# Substitutions in a minibinder against a PIN domain nuclease

The target is a PIN domain nuclease from Acidobacteriota.

Target sequence: MGGTPGCAEGSFRRARRRGELPAGRTRVLLWPKGARVSRIYWDTMLFIYWLEDHPQFAKRVDAIHSRMQERNDQLLTAAFTIGEVLAGIYRQGKSGSAKQTKEALLSVVSEVVEFTADTAERYGQIRGSLGVAAPDAIHLASAAEAGTDLFLTNDKRLLGKFVRGVQFIASLDTQLF

Starting binder: MTKAERELFEQALEAIRHFAAQGDKDLEEIMEAQLRAQSGFSSEEAYEEAKAVLEKEVKRLLQ

In silico complex, binder last:
Amino acid sequence: MGGTPGCAEGSFRRARRRGELPAGRTRVLLWPKGARVSRIYWDTMLFIYWLEDHPQFAKRVDAIHSRMQERNDQLLTAAFTIGEVLAGIYRQGKSGSAKQTKEALLSVVSEVVEFTADTAERYGQIRGSLGVAAPDAIHLASAAEAGTDLFLTNDKRLLGKFVRGVQFIASLDTQLF
Amino acid sequence: MTKAERELFEQALEAIRHFAAQGDKDLEEIMEAQLRAQSGFSSEEAYEEAKAVLEKEVKRLLQ
């Protein structure tokens, strides 16, 4: 139980402390028999909205996270995501909160996907065939290498793209939550 | 079908057709992954109905 950092209390920190689940079941457990958790990848902006308590999107991100906890879903992101979040921290002149921010991210993510030579090969395929910007291709390659059921993004330009290894790309407006 | 179920079904169908157009022969595997990853179905009956429709489309595309 770490002390509260100097950052304002927001949706992210409340979600981290909330460990209790209702005794009831979710209907997500009714098919296929023995089905496990969904593997849900968040791009960088979801974490930023959540950490910064974004006035428009933080509540939606928190609701998605709460639903994922109820369903016992796994939260995935890339090692690259940590770098992108911290770059934002340094750009804002908030270097004193960088260590705590990294630790907070690691505490809520089930899997941090490494960028290996195999990931780089997927990156090349995605970058070359979809024409997406490099950060997007890094995220998609990472998600694909890990095997991702749902890739969540607020970038509408990624909707309608198809990547082998990423079953569904959806926005924050998705009806799945 | 609910809006969530329609969203899941339409995306699964689009994914299957996309990869079929690229010559991918593992469409049944893609369908199963799509159905397994989509936890938005309201009942087992809705899931089985969507699965049956997707299976028919996969067979058509593999002809």
């Amino acid at each position: 139980m770490g002390g509260t950092p100097g950052c304002a209390e927001g949706s992210f920190r409340r979600a981290r402390r909330r460990g209790e689940l209702p005794a009831g079941r979710t209907r997500v457990l009714l098919w296929p028999k023995g089905a496990r958790v969904s593997r849900i990848y968040w791009d960088t902006m979801l974490f930023i909205y959540w950490l910064e308590d974004h006035p428009q999107f933080a509540k939606r991100v928190d609701a998605i996270h709460s639903r994922m906890q109820e369903r016992n879903d796994q939260l995935l992101t890339a090692a690259f995501t940590i770098g992108e979040v911290l770059a934002g921290i340094y750009r804002q002149g908030k270097s004193g909160s960088a260590k705590q921010t990294k630790e907070a991210l690691l505490s809520v993510v089930s899997e941090v996907v490494e960028f290996t030579a195999d990931t780089a090969e997927r990156y090349g395929q995605i970058r070359g065939s979809l024409g997406v910007a490099a950060p997007d291709a890094i995220h998609l390659a990472s998600a694909a290498e890990a095997g991702t059921d749902l890739f969540l993004t607020n970038d509408k330009r990624l909707l309608g793209k198809f990547v082998r290894g990423v079953q569904f790309i959806a926005s924050l407006d998705t009806q799945l939550f | 079908m609910t809006k969530a179920e329609r969203e899941l079904f339409e995306q699964a169908l689009e994914a299957i057709r996309h990869f079929a157009a690229q010559g991918d022969k593992d469409l049944e595997e893609i369908m199963e992954a799509q159905l397994r990853a989509q936890s938005g179905f309201s009942s087992e009956e809705a899931y089985e109905e969507a699965k049956a429709v997707l299976e028919k489309e996969v067979k058509r595309l593999l002809q």

Nothing here is measured; the structures and the effects on binding are all computed predictions.

## F19L and A37K

If the binder carries F19L and A37K, does its binding get stronger?

Prediction: No, it weakens. In the starting design, Phe19 rests against target Phe162, Val163 and Arg164, and Ala37 against target Asp149 and Gln167. The mutant cannot be placed reliably, so losing the ring and crowding the alanine site are only possible causes.

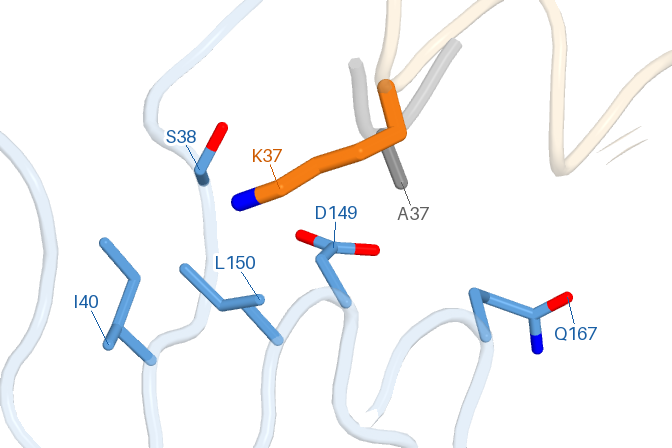
A37K overlaid on the earlier pose near target Asp149 and Gln167, with the old side chain gray, the new one orange and target residues blue. Dashes in these pictures mark polar contacts in a single prediction; the text counts only contacts that most of the models share.

## E14F, D26L and I30V

What is the verdict on E14F, D26L and I30V?

Prediction: Unfavourable; binding goes down. Binder Glu14 originally touches target Phe162, while Ile30 meets target Arg164 and the binder's loop residue Asp26 grazes it. Removing an acid near that arginine may hurt, but the mutant's position is too uncertain to tell.

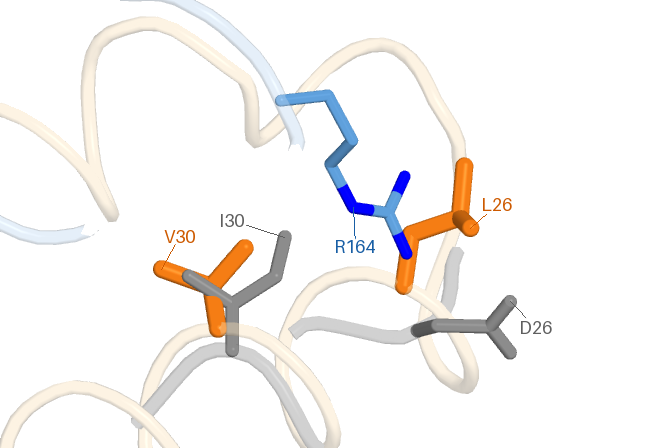
I30V and D26L overlaid on the earlier pose beside target Arg164.

## A15V, Q34Y and Y47F

Is the mutant with A15V, Q34Y and Y47F worth synthesizing for tighter binding?

Prediction: No, it probably binds worse. Binder Ala15 and Tyr47 start against target Phe162 and Trp31, respectively, and Gln34 hydrogen-bonds to target Gln167. A bulky tyrosine may not reproduce that bonding, though no dependable pose emerges to show it.

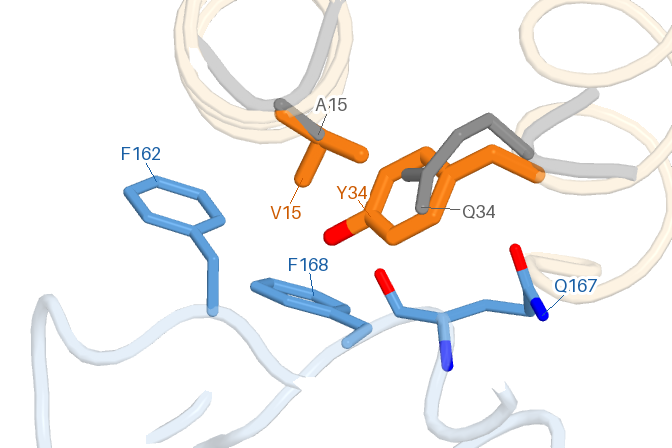
Q34Y and A15V overlaid on the earlier pose near target Phe162, Gln167 and Phe168.

## K3Y, A4V and A15K

Do K3Y, A4V and A15K make this a weaker binder?

Prediction: No, a far stronger one. In the binder's first helix, Lys15 keeps alanine's contact with target Phe162 and adds hydrogen bonds to target Gln167 and the backbone of Val163 and Val166. Binder Tyr3 and Val4 still touch target Gln175, and Val4 also reaches target Leu176.

Lysine's long chain can deliver an amino group to backbone carbonyls, a plausible source of the gain, though it is not tested alone. The pose also shifts, and binder Glu7 leaves target Phe168 and Thr174. This mutant becomes the working design.

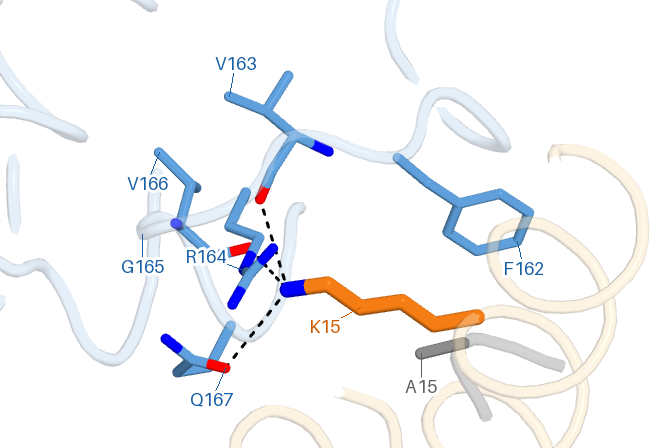
A15K beside target Phe162, Val163, Val166 and Gln167.

## K15E, D26I and E48A

Is the mutant with K15E, D26I and E48A worse at binding than the working design?

Prediction: Yes, far worse. It has no reliable placement, but chemistry suggests why. Glutamate cannot donate the hydrogen bonds of binder Lys15, and isoleucine cannot keep the salt bridge that Asp26 now makes with target Arg164. Binder Glu48 only brushes target Trp31 beforehand.

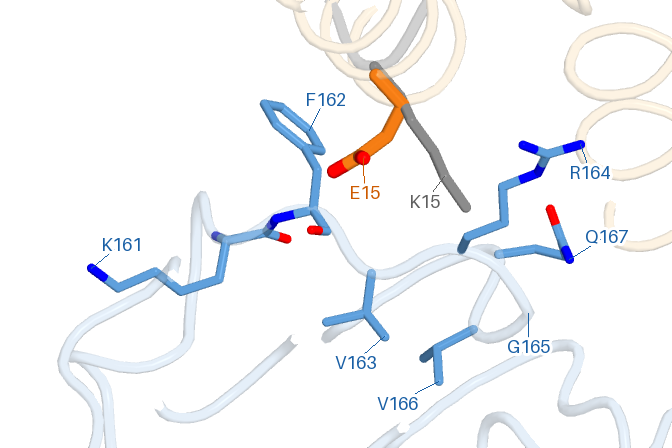
K15E overlaid on the earlier pose along target Lys161 to Gln167.

## E29Q, I30E and G40S

Are E29Q, I30E and G40S together gain-of-affinity substitutions?

Prediction: No, they reduce affinity. In the binder's second helix, the salt bridge to target Arg164 passes from position 29 to Glu30. Ser40 keeps glycine's backbone bond to target Arg71 and adds a hydrogen bond to target Ser38. However, binder Gln34 loses its backbone bond to target Gln167 and its packing there and at Phe168, which may outweigh the additions.

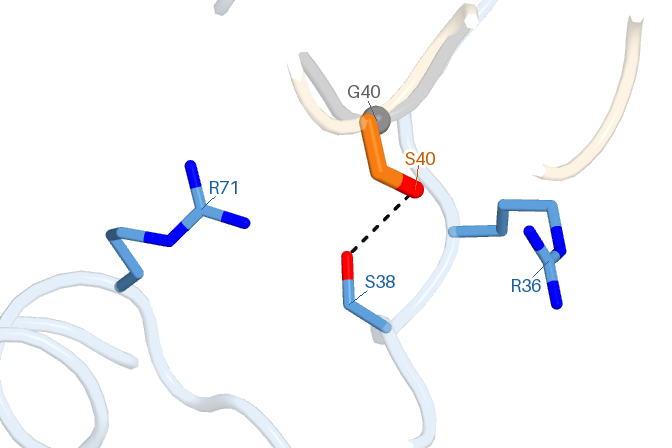
G40S near target Arg36, Ser38 and Arg71.

## L8E and F41Y

If the binder carries L8E and F41Y, does it hold the target more tightly?

Prediction: No, binding weakens greatly. Glu8 still meets target Phe168 and Leu176, but puts a charge where leucine offers a hydrophobic surface. Binder Phe41 lies against target Ser38, Arg71 and Leu176 in the working design, whereas Tyr41 finds no lasting partner. Either change could be costly.

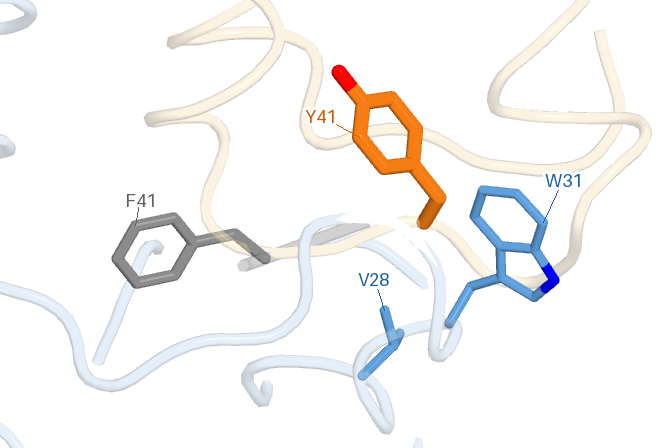
F41Y near target Val28 and Trp31, with the old binder overlaid on the new pose.

## D24E and F41T

What verdict do D24E and F41T earn?

Prediction: Strongly unfavourable; binding drops sharply. Glu24 preserves the binder loop's salt bridge to target Arg164, but Thr41 loses the phenylalanine's contacts. The pose shifts, and the binder's third helix loses contacts with target Leu29 and Trp31. The missing ring seems the likelier cause.

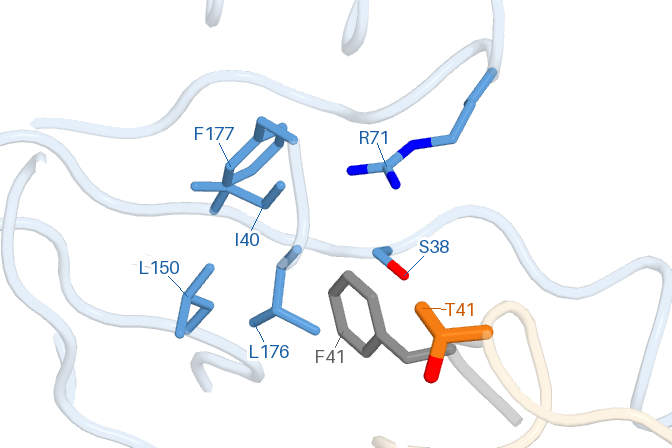
F41T with target Ser38, Ile40, Arg71 and Leu176.

## S39L and K51M

Is the mutant with S39L and K51M worth making for higher affinity?

Prediction: No, it probably binds far worse. Binder position 39 trades target Pro32 for Leu176, and Met51 lacks lysine's hydrogen bond to the backbone of target Leu29. In the shifted pose, binder Phe41 leaves target Ser38 and Arg71, so the new hydrophobic contact may displace better ones.

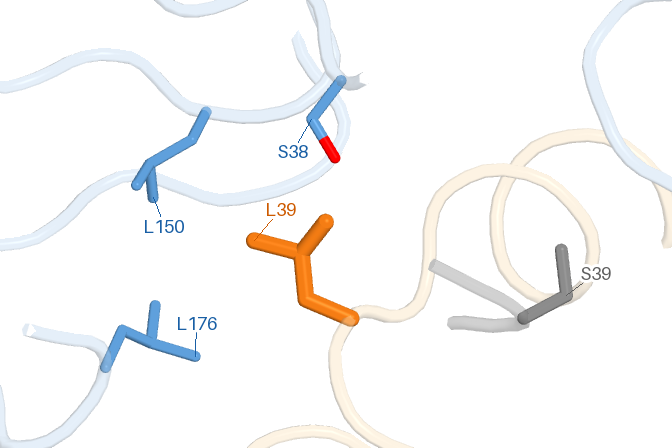
S39L near target Ser38, Leu150 and Leu176, with the old binder overlaid on the new pose.

## Y3K and S39R

Do Y3K and S39R weaken the binder?

Prediction: No, they strengthen it. Binder Arg39 lies against target Arg36, whereas serine touches target Pro32. The restored Lys3 gives up tyrosine's contact with target Gln175, and binder Glu44 and Tyr47 leave target Trp31. These contacts do not readily explain the gain. Both substitutions enter the working design.

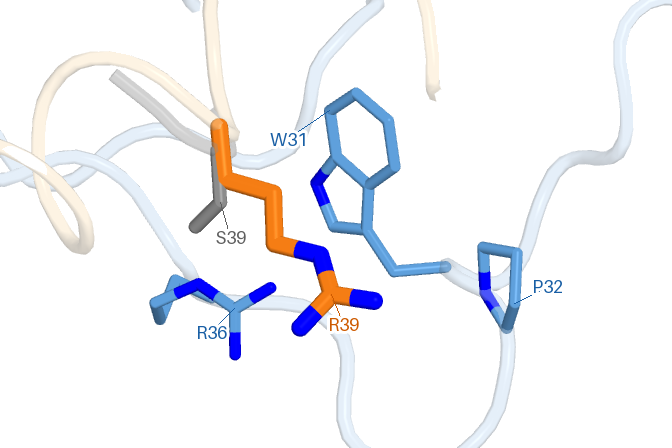
S39R near target Trp31, Pro32 and Arg36.

## L8W, F19I and Q38W

Does the mutant with L8W, F19I and Q38W bind worse than the working design?

Prediction: Yes, much worse. Trp8 adds target Leu150 and Ala170 to leucine's contacts, and Trp38 stays on target Phe168. But Ile19 loses target Arg164, binder Val4 loses target Leu176, and binder Gln11 loses target Phe168. The large rings may push their neighbours out of place.

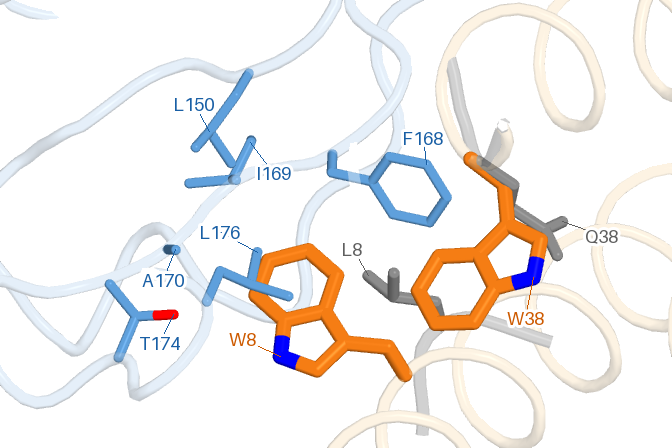
L8W and Q38W around target Leu150, Phe168, Ala170 and Leu176.

## V4A, I30L and Q34M

Do V4A, I30L and Q34M bring a gain in affinity?

Prediction: Yes, affinity improves. Ala4 retains target Gln175 and Leu176, Leu30 retains target Arg164, and Met34 touches target Gln167 without glutamine's hydrogen bond. Elsewhere, binder Gln11 and Lys15 gain bonds to the target backbone at Ile169 and Gln167, respectively, and Ala12 meets target Phe168.

Better seating of the first helix may outweigh the lost salt bridges from binder Asp26 and Glu29 to target Arg164. All three substitutions join the working design.

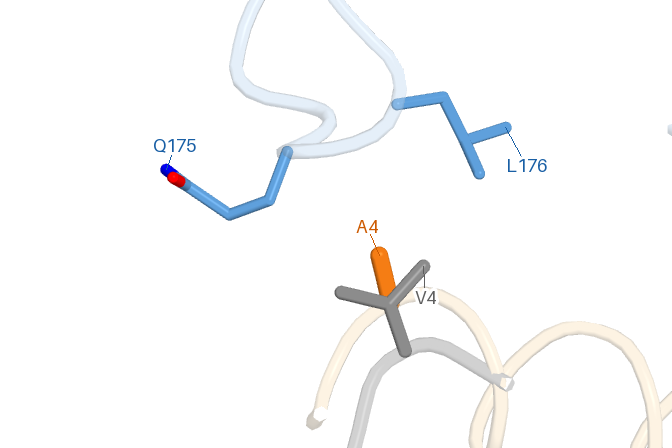
V4A beside target Gln175 and Leu176.

## L8Y, A12S and F19I

With L8Y, A12S and F19I, does binding get stronger?

Prediction: No, it becomes far weaker. Beforehand, binder Leu8 and Ala12 cover target Phe168, and Phe19 spans target Phe162 and Arg164. New hydroxyl groups may suit the nonpolar Phe168 ring poorly, but there is no trustworthy pose to check.

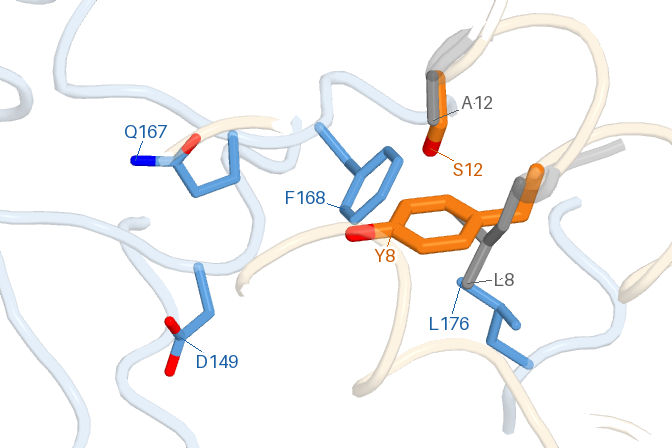
L8Y and A12S overlaid on the earlier pose near target Phe168 and Leu176.

## K15I and L27I

What is the verdict on K15I and L27I?

Prediction: Very unfavourable; binding falls steeply. Ile15 still touches target Phe162 but cannot make lysine's bonds to the target backbone, and binder Gln11 loses its bond to target Ile169. Binder position 27 has no stable contact before or after, which points to the lysine as the important loss.

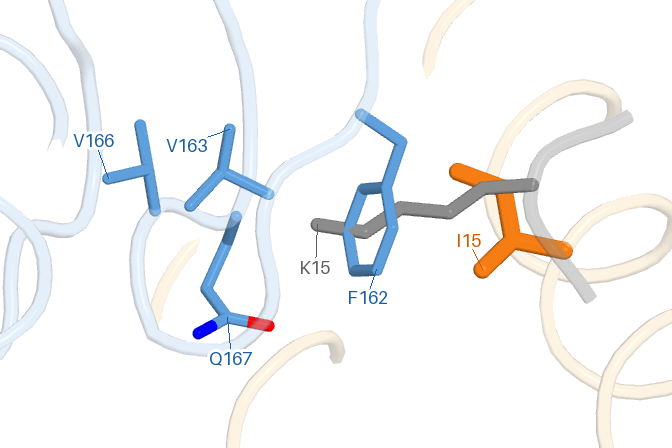
K15I beside target Phe162, Val163, Val166 and Gln167.

## K15L, D26G and E44P

Is the mutant with K15L, D26G and E44P worth synthesizing for a tighter grip?

Prediction: No, it probably binds much worse. Its placement is unresolved, but leucine cannot supply the side-chain hydrogen bonds of binder Lys15. Glycine may loosen the loop where the Asp26 backbone bonds to target Arg164. Binder Glu44 has no steady partner, though proline could disturb its helix.

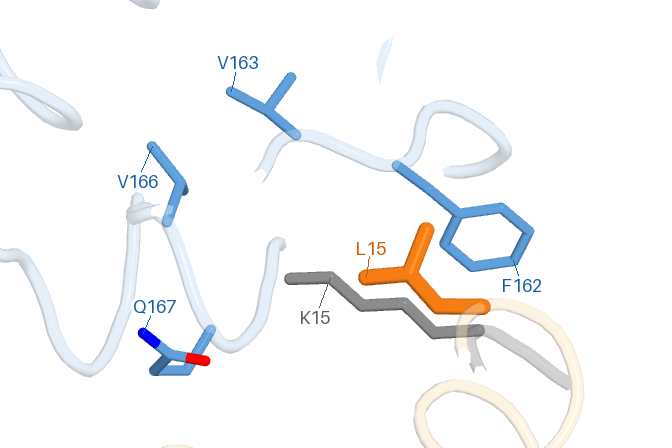
K15L overlaid on the earlier pose near target Phe162, Val163, Val166 and Gln167.

## A4Q and F19I

Do A4Q and F19I make this a weaker binder?

Prediction: Yes, far weaker. Glutamine may crowd the spot where binder Ala4 meets target Gln175 and Leu176, and isoleucine may not span target Phe162 and Arg164 as Phe19 does. Neither idea can be confirmed without a reliable pose.

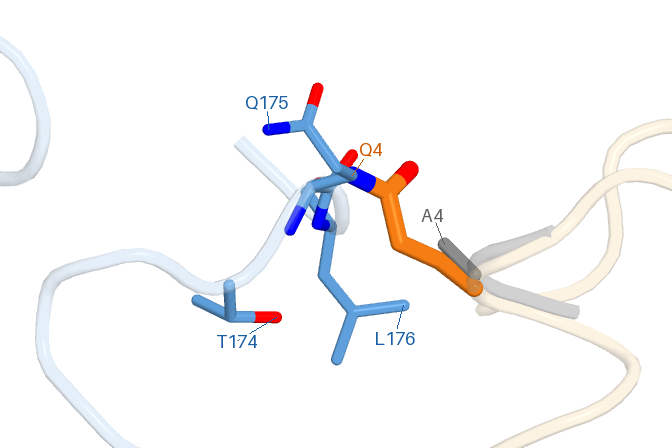
A4Q overlaid on the earlier pose beside target Thr174, Gln175 and Leu176.

## A4H, H18K and F19I

Is the mutant with A4H, H18K and F19I a poorer binder than the working design?

Prediction: Yes, much poorer. Binder His18 and Phe19 both lean on target Phe162, and the mutant removes both rings while adding bulk beside target Gln175 and Leu176. Lost ring packing is a plausible cause, though the new contacts remain uncertain.

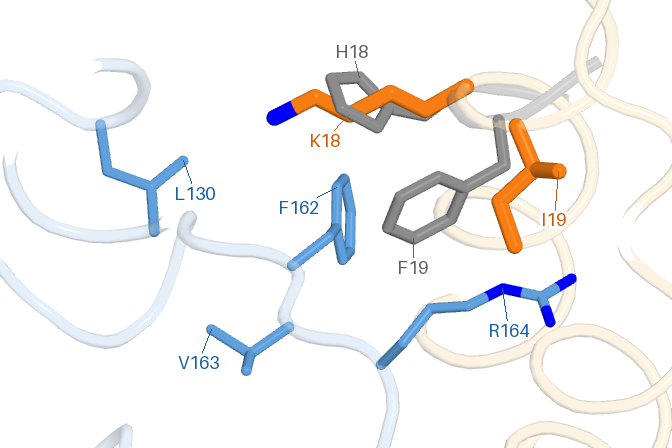
F19I and H18K overlaid on the earlier pose near target Leu130, Phe162 and Arg164.

## What this target wants from a binder

The best design is the one reached with V4A, I30L and Q34M, and it is predicted to bind far better than the start. Positions 3 and 4 have reverted, leaving A15K, I30L, Q34M and S39R as the net substitutions.

Final binder: MTKAERELFEQALEKIRHFAAQGDKDLEELMEAMLRAQRGFSSEEAYEEAKAVLEKEVKRLLQ

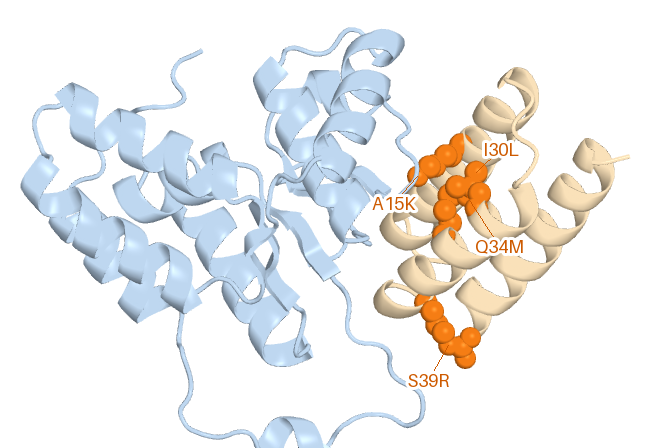
The final complex, with the target pale blue, the binder pale orange and side chains that differ from the start as orange spheres.

The predictions favor a binder that engages the target from Phe162 to Ile169. The clearest preference is for lysine at binder position 15, donating hydrogen bonds to the backbone of target Val163, Val166 and Gln167. Binder Gln11 bonds to the backbone of target Ile169, and Asp24 pairs with target Arg164.

Around these polar links, they favor fitted hydrophobic side chains: Leu8 and Ala12 on target Phe168, Phe19 across target Phe162 and Arg164, and Phe41 among target Ile40, Arg71, Leu150 and Leu176. The binder's small Ala4, nonpolar Leu30 and Met34, and long Arg39 belong to improved combinations, although none is tested alone.

They disfavor mutants with an acidic or aliphatic residue in place of binder Lys15, an acidic or aromatic one at 8, an aliphatic one at 19, or a hydroxyl-bearing one at 41, each seen alongside other substitutions. Added contacts are not expected to help when they unseat the existing packing.